# Fitting a nanobody to a fly salivary peptide

The surface covered by this nanobody combined a glycine-rich, acidic loop with neighbouring strands and a short loop carrying basic residues. It belonged to a salivary secreted peptide from Schizophora, and the sequence used may represent just one domain.

Target sequence: MYLCSVVLLLLSTTYSINGLSGSGGEGNDYTYGSKATTDTLIARETITKSKMMLQTVTKTYTLTQAGTAKTITYIQITDLKRMRGASAEITSGGVGSTTVTIKFTSARGAGIKSQVEIWGST

Starting nanobody: QGQLVESGGGLVQPGGSLRLSCADAGDTFERYSLAWYRQAPGKERELVARISPTGIPIYADFVKGRFTISRDNAKSTLYLQMNSLKPEDTAMYYCARRDTQIPQPYYWGQGTRVTVSA

Here is the predicted structure of the unmutated complex.
């Protein structure tokens, strides 16, 4: 059996460029796997959650495929916020599976706005 | 690790246009999240625009549709088309990249100067 541990690296660098405030001006983008030219799009979803003052918020996304499920080959998570973007981690499934569950966690006092793009093959 | 080389800066009148380019000599360009930042004298460096590996752009509020970020993965080149330039756009403009498979701080270019004055 496997120990399906955190695929998302726990490494968050506090390093940011000079001149950016808060959690920085950079996004929290995550890439898993590789996209072949013959892969097809399985899903493209925008994940949103409104901020709460002085708190983090979370949201979970789970891929559901109708019909004959494709094997996931590529997952791109793109932070759409200008600043203080959410982190994301895969909590089950992912590349090599036919499903994936992703947990988004905001910065304290910020919301979530991220795109999930999933590609796969038959 | 390839170097980032910006070009296309210069002196332009208000209302004018410039196109900045940033060439990446690295061999994994398509995996990078890419960005343009700027720093005016006496100010902090600020995000202008960034673009995901799949081409999703995100712009700072002050851009207001005047700039367009784009990438050409085949040429390993990042672009910033700047239109309707204003004196307050005067700054040093920096190209930056970050590998999205292993979150890391940005790797920075040397910058190219943009001056907007009559």
């Amino acid at each position: 059996m496997y120990l399906c541990s955190v695929v998302l690296l726990l490494l968050s660098t506090t390093y940011s460029i000079n001149g950016l405030s808060g959690s920085g001006g950079e996004g929290n983008d995550y890439t898993y796997g590789s996209k072949a030219t013959t892969d097809t799009l399985i899903a493209r979803e925008t994940i949103t959650k409104s901020k709460m003052m002085l708190q983090t918020v979370t949201k979970t996304y789970t891929l559901t495929q109708a019909g004959t499920a494709k094997t996931i080959t590529y997952i791109q998570i793109t932070d759409l916020k200008r600043m203080r973007g959410a982190s994301a981690e895969i909590t089950s499934g992912g590349v090599g599976s036919t499903t994936v569950t992703i947990k988004f966690t905001s910065a304290r006092g910020a919301g979530i706005k991220s795109q999930v793009e999933i590609w796969g093959s038959t | 690790q390839g170097q980032l080389v910006e070009s296309g800066g210069g002196l332009v009148q208000p209302g004018g246009s410039l196109r900045l380019s940033c060439a990446d000599a690295g061999d994994t360009f398509e995996r990078y999240s890419l960005a343009w930042y700027r720093q005016a004298p006496g100010k902090e460096r600020e995000l202008v625009a960034r673009i995901s590996p799949t081409g999703i752009p995100i712009y700072a509020d002050f851009v207001k549709g005047r700039f367009t970020i784009s990438r050409d993965n085949a040429k390993s080149t990042l672009y910033l088309q700047m239109n309707s330039l204003k004196p307050e756009d005067t700054a040093m403009y920096y190209c930056a990249r970050r590998d999205t498979q292993i979150p890391q701080p940005y790797y920075w270019g040397q910058g190219t100067r943009v001056t907007v004055s009559a």

Numbering runs sequentially along each chain, without an antibody scheme, and residues belong to the nanobody unless labelled as the target's. All structures and outcomes were computed, and none was confirmed by experiment. Each mutant was made from and compared with the current lead, initially the starting nanobody.

## 1. Q101R

Q101 in CDR3 rested against target T31 and hydrogen-bonded to the backbone of target G33. The mutant was predicted to bind more tightly and became the current lead. Arginine kept both contacts and added a hydrogen bond to target S34, which may have helped. The pose also shifted, drawing L47 and R50 onto the acidic loop but breaking the S33 hydrogen bond to target D29.

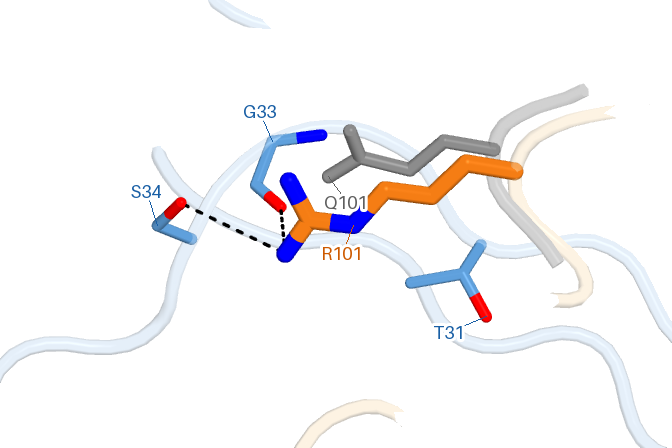
Q101R is shown with the old side chain gray, the new one orange, and target T31, G33 and S34 blue. Dashes in these pictures mark polar contacts in a single prediction; the text follows the consensus of the predictions, so the two can differ.

## 2. S33T

S33 in CDR1 now only grazed target D29. Predicted binding fell sharply, and the substitution was dropped. No reliable pose emerged; the extra methyl group may have been hard to accommodate in this background.

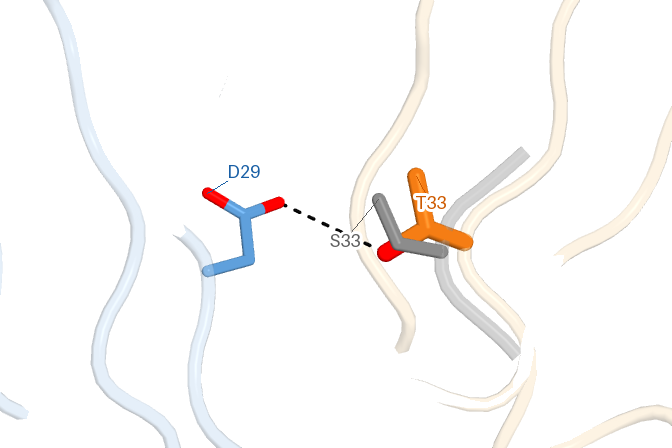
S33T is shown beside target D29.

## 3. R31Y

R31 in CDR1 had no consistent target contact. With R31Y, the modelled complex seemed more tightly bound, and this became the current lead. Tyrosine lay against target T31, probably supplying useful packing. The pose moved again, restoring the S33 hydrogen bond to target D29 while giving up contacts with target G25.

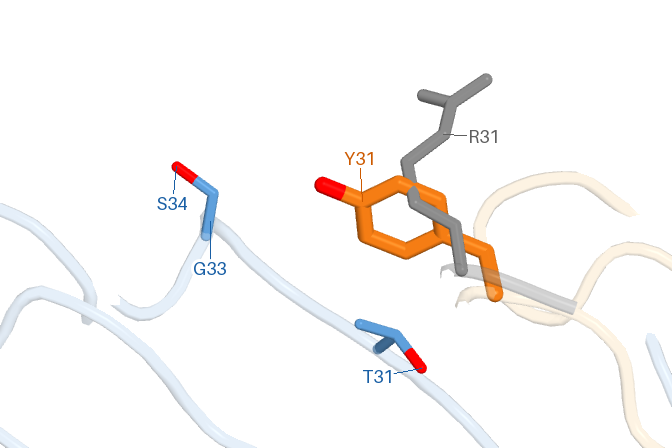
R31Y is shown with target T31, G33 and S34.

## 4. T100Q

T100 in CDR3 touched target D29 and Y30 and hydrogen-bonded to target T31, including backbone to backbone. The mutant was predicted to bind far less tightly and was discarded. Its placement was uncertain, but glutamine was plausibly too long for this close approach.

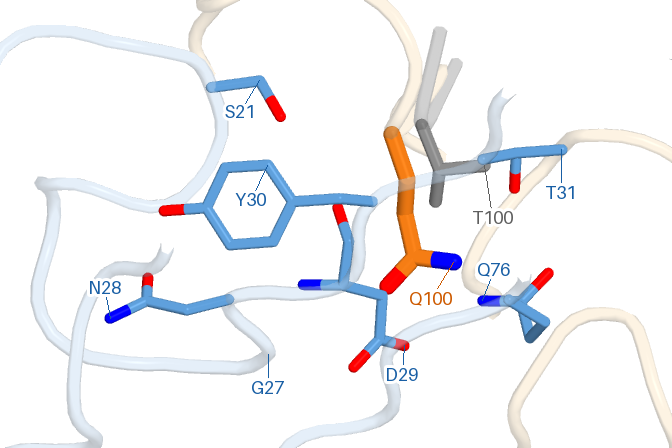
T100Q is overlaid on the earlier pose near target D29, Y30 and T31.

## 5. T100R

The same threonine, seated against target D29 through T31, became arginine. Computed binding dropped steeply, so T100 stayed. Again no dependable pose emerged, consistent with a site suited to a short polar side chain.

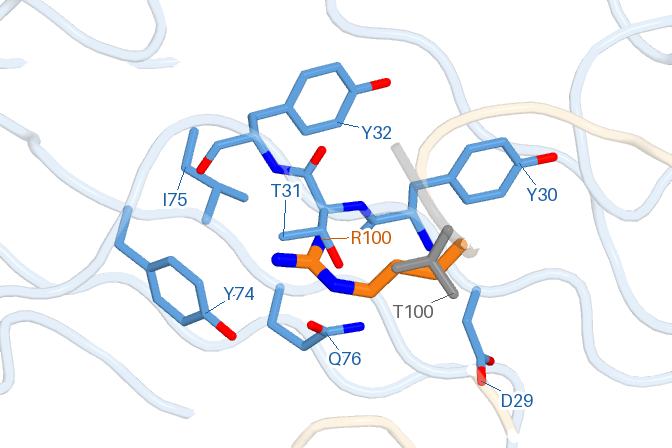
T100R is overlaid on the earlier pose near target D29, T31 and Y74.

## 6. S33Y

S33 now touched and hydrogen-bonded to target D29. With S33Y, the modelled complex seemed much more loosely bound, and serine stayed. The mutant could not be placed reliably; the ring probably needed more room than was available.

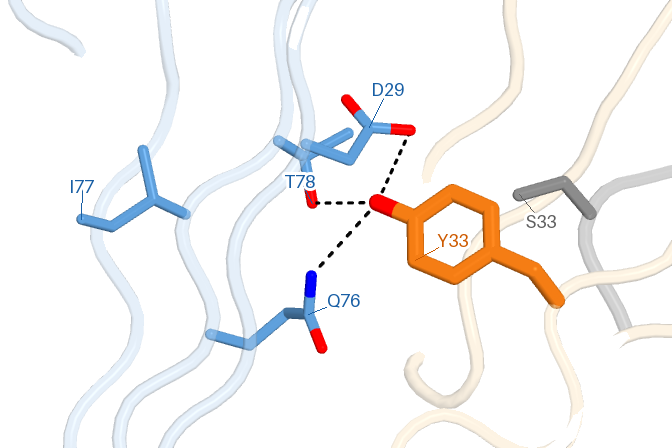
S33Y is shown with target D29, Q76 and T78.

## 7. S52T

S52 in CDR2 lay against target T78. The mutant was predicted to bind less tightly and was set aside. Threonine kept that contact, but the pose shifted and I56 lost its own contact with target T78, suggesting that the added methyl disturbed neighbouring packing.

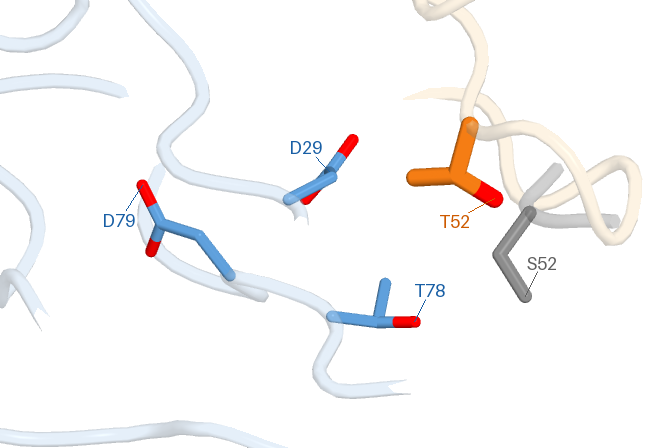
S52T is shown with target D29, T78 and D79.

## 8. S33T

S33, hydrogen-bonded to target D29, was again changed to threonine, this time with Y31 present. Predicted binding improved greatly, making this the current lead. T33 kept the bond, while a shifted pose let Y37 and R50 hydrogen-bond to the backbones of target G24 and G25, respectively, and L47 touch target G25.

Only R31Y distinguished this mutant from mutant 2. The tyrosine may have favored an arrangement in which threonine fitted, a reminder that a substitution's effect can depend on its background.

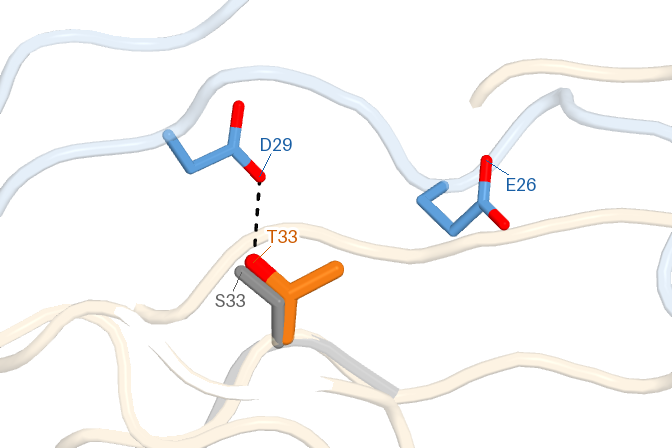
S33T is shown near target E26 and D29, with the old binder overlaid on the new pose.

## 9. R98Y

R98 in CDR3 hydrogen-bonded to the backbone of target G27. With R98Y, the modelled complex seemed far looser, so arginine stayed. No trustworthy pose was obtained, but losing a flexible, positive hydrogen-bond donor beside an acidic loop was a plausible cause.

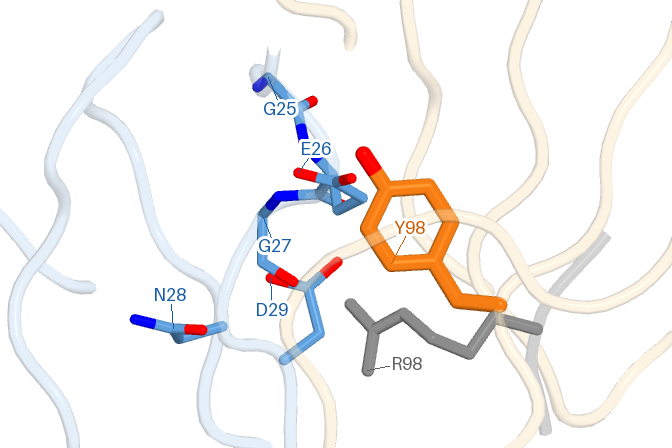
R98Y is overlaid on the earlier pose near target E26, G27 and D29.

## 10. P53Y

P53 in CDR2 rested on target Q76. The mutant was predicted to bind much less tightly and was dropped. Tyrosine reached target T31, Y74 and Q76, but the pose moved, and Y31, Y37 and L47 lost contacts. The ring apparently gained local packing at the expense of the wider fit.

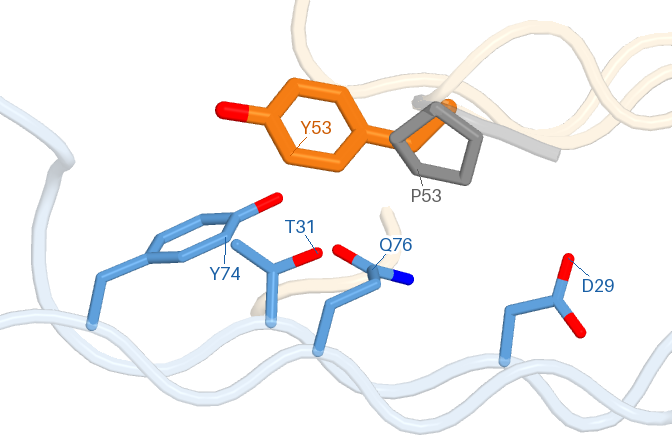
P53Y is shown with target T31, Y74 and Q76.

## 11. P105V

P105 in CDR3 made no persistent target contact in the current lead. Computed binding weakened, and proline was retained. Valine only brushed target N18, so the contacts did not explain the loss; proline may have helped shape CDR3.

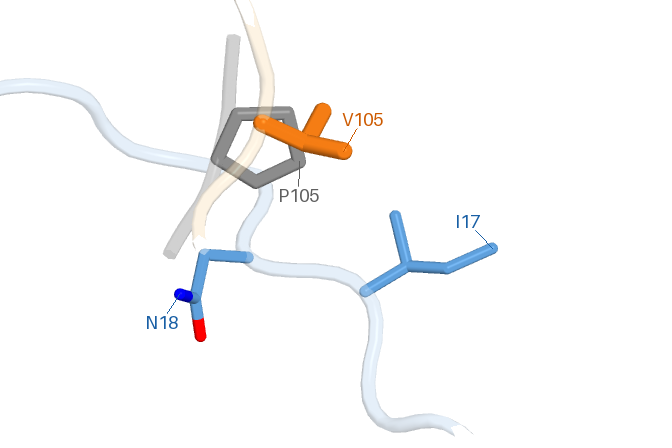
P105V is shown near target I17 and N18, with the old binder overlaid on the new pose.

## 12. Y59F

Y59 in CDR2 made glancing contact with target R82. With Y59F, the modelled complex seemed about as tightly bound, and the current lead stood. Phenylalanine made the same faint contact, suggesting that the hydroxyl contributed little.

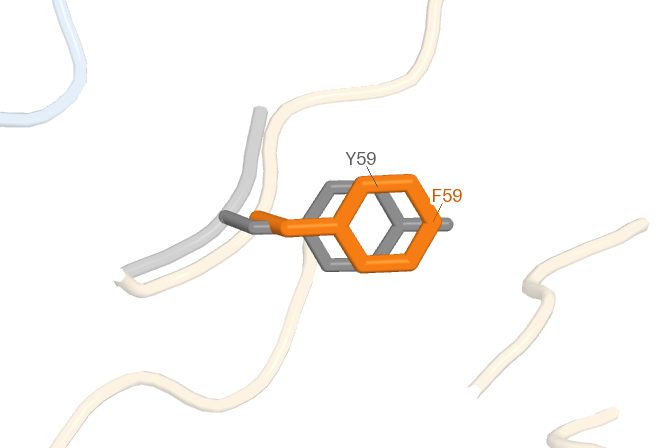
Y59F is shown with no target residue close enough to draw.

## 13. R50H

R50 in CDR2 hydrogen-bonded to the backbones of target G25, D79, K81 and R82 and lay against target E26 and G27. The mutant was predicted to bind far less tightly and was discarded. Histidine kept the packing and bonded to the backbone of target G27, but lost arginine's hydrogen bonds. It was probably too short to bridge the two target loops.

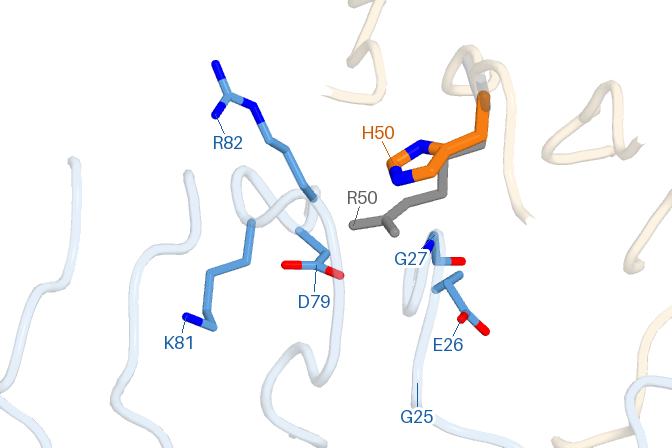
R50H is shown with target G25, E26, G27, D79, K81 and R82.

## 14. T54S

T54 in CDR2 leaned on target Q76. Predicted binding was essentially unchanged, and threonine stayed. Serine only skimmed target Q76, T78 and E117, so the methyl group's packing appeared dispensable.

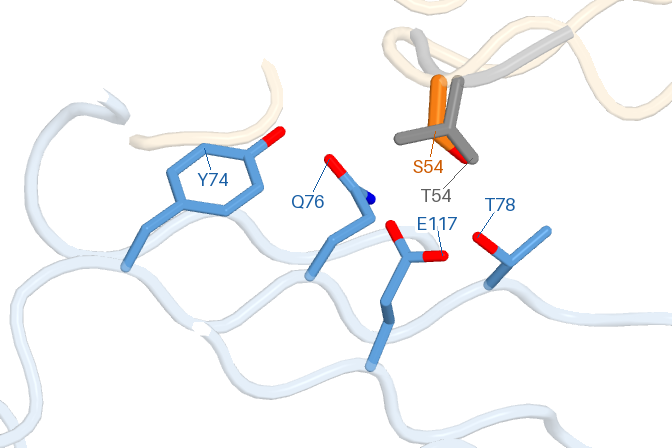
T54S is shown with target Q76, T78 and E117.

## 15. R50Y

R50, linking the acidic and basic target loops, became tyrosine. The modelled complex seemed much more loosely bound, and the mutant was dropped. Its pose was unresolved; a rigid, neutral ring presumably could not reproduce arginine's spread of hydrogen bonds.

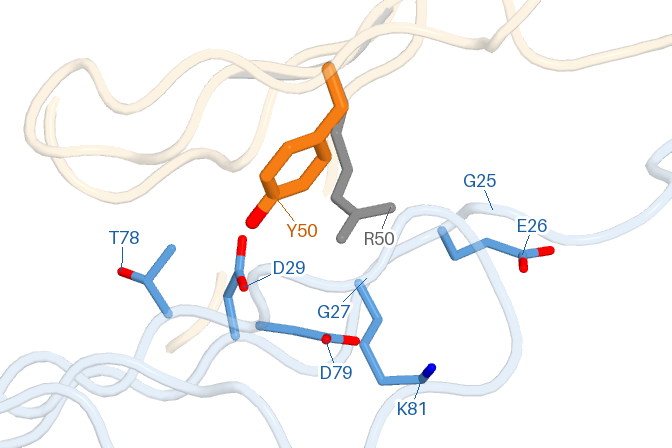
R50Y is overlaid on the earlier pose near target G25, D79 and K81.

## 16. R50N

The same arginine, bonded to backbone in both target loops, became asparagine. This mutant was predicted to bind far less tightly, so R50 remained. No convincing pose emerged. Asparagine can donate hydrogen bonds, but its shorter reach and lack of charge probably mattered.

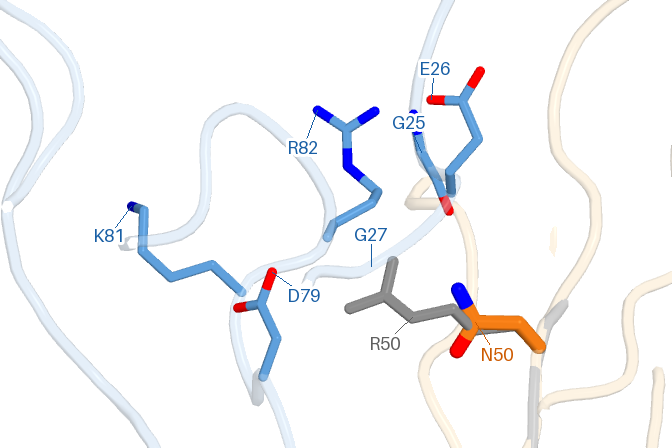
R50N is overlaid on the earlier pose near target G25, D79, K81 and R82.

## 17. Y106M

Y106 in CDR3 pressed against target E26 and hydrogen-bonded to its backbone. Computed binding stayed about the same, and tyrosine was retained. Methionine kept the packing without the hydrogen bond, suggesting that this bond was not essential.

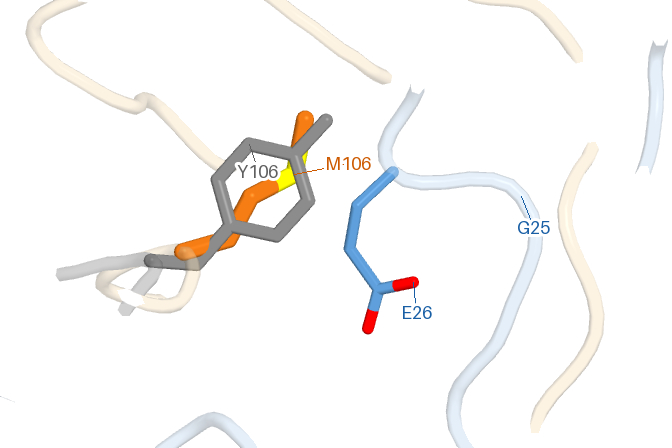
Y106M is shown with target G25 and E26.

## What this target wants from a binder

The best design was mutant 8, carrying R31Y+S33T+Q101R, and it was predicted to bind far more tightly than the start.

Final sequence: QGQLVESGGGLVQPGGSLRLSCADAGDTFEYYTLAWYRQAPGKERELVARISPTGIPIYADFVKGRFTISRDNAKSTLYLQMNSLKPEDTAMYYCARRDTRIPQPYYWGQGTRVTVSA

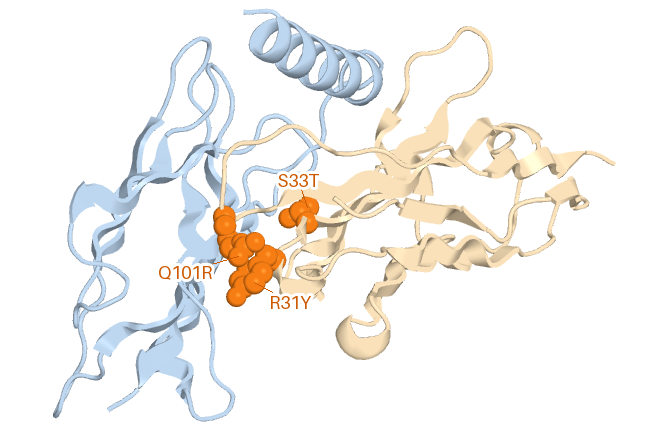
The final complex is shown with the target pale blue, the binder pale orange, and the R31Y+S33T+Q101R side chains as orange spheres.

The predictions favored long, positive hydrogen-bond donors facing the target's backbone: R50 bridging its two loops and R98 reaching target G27. They also favored compact polar residues at close approaches, namely T100 against target D29 through T31 and, provided Y31 was present, T33 at target D29. Y31 and R101 both packed against target T31. Framework residues completed the modelled interface, with Y37, R45 and L47 along the glycine-rich loop and D61 forming a salt bridge with target R82, although none of these was varied.

The predictions argued against replacing R50 or R98, placing large side chains at positions 33, 53 or 100, branching at position 52, or exchanging P105 for valine. Positions 54, 59 and 106 each tolerated the one alternative tried, without a predicted gain.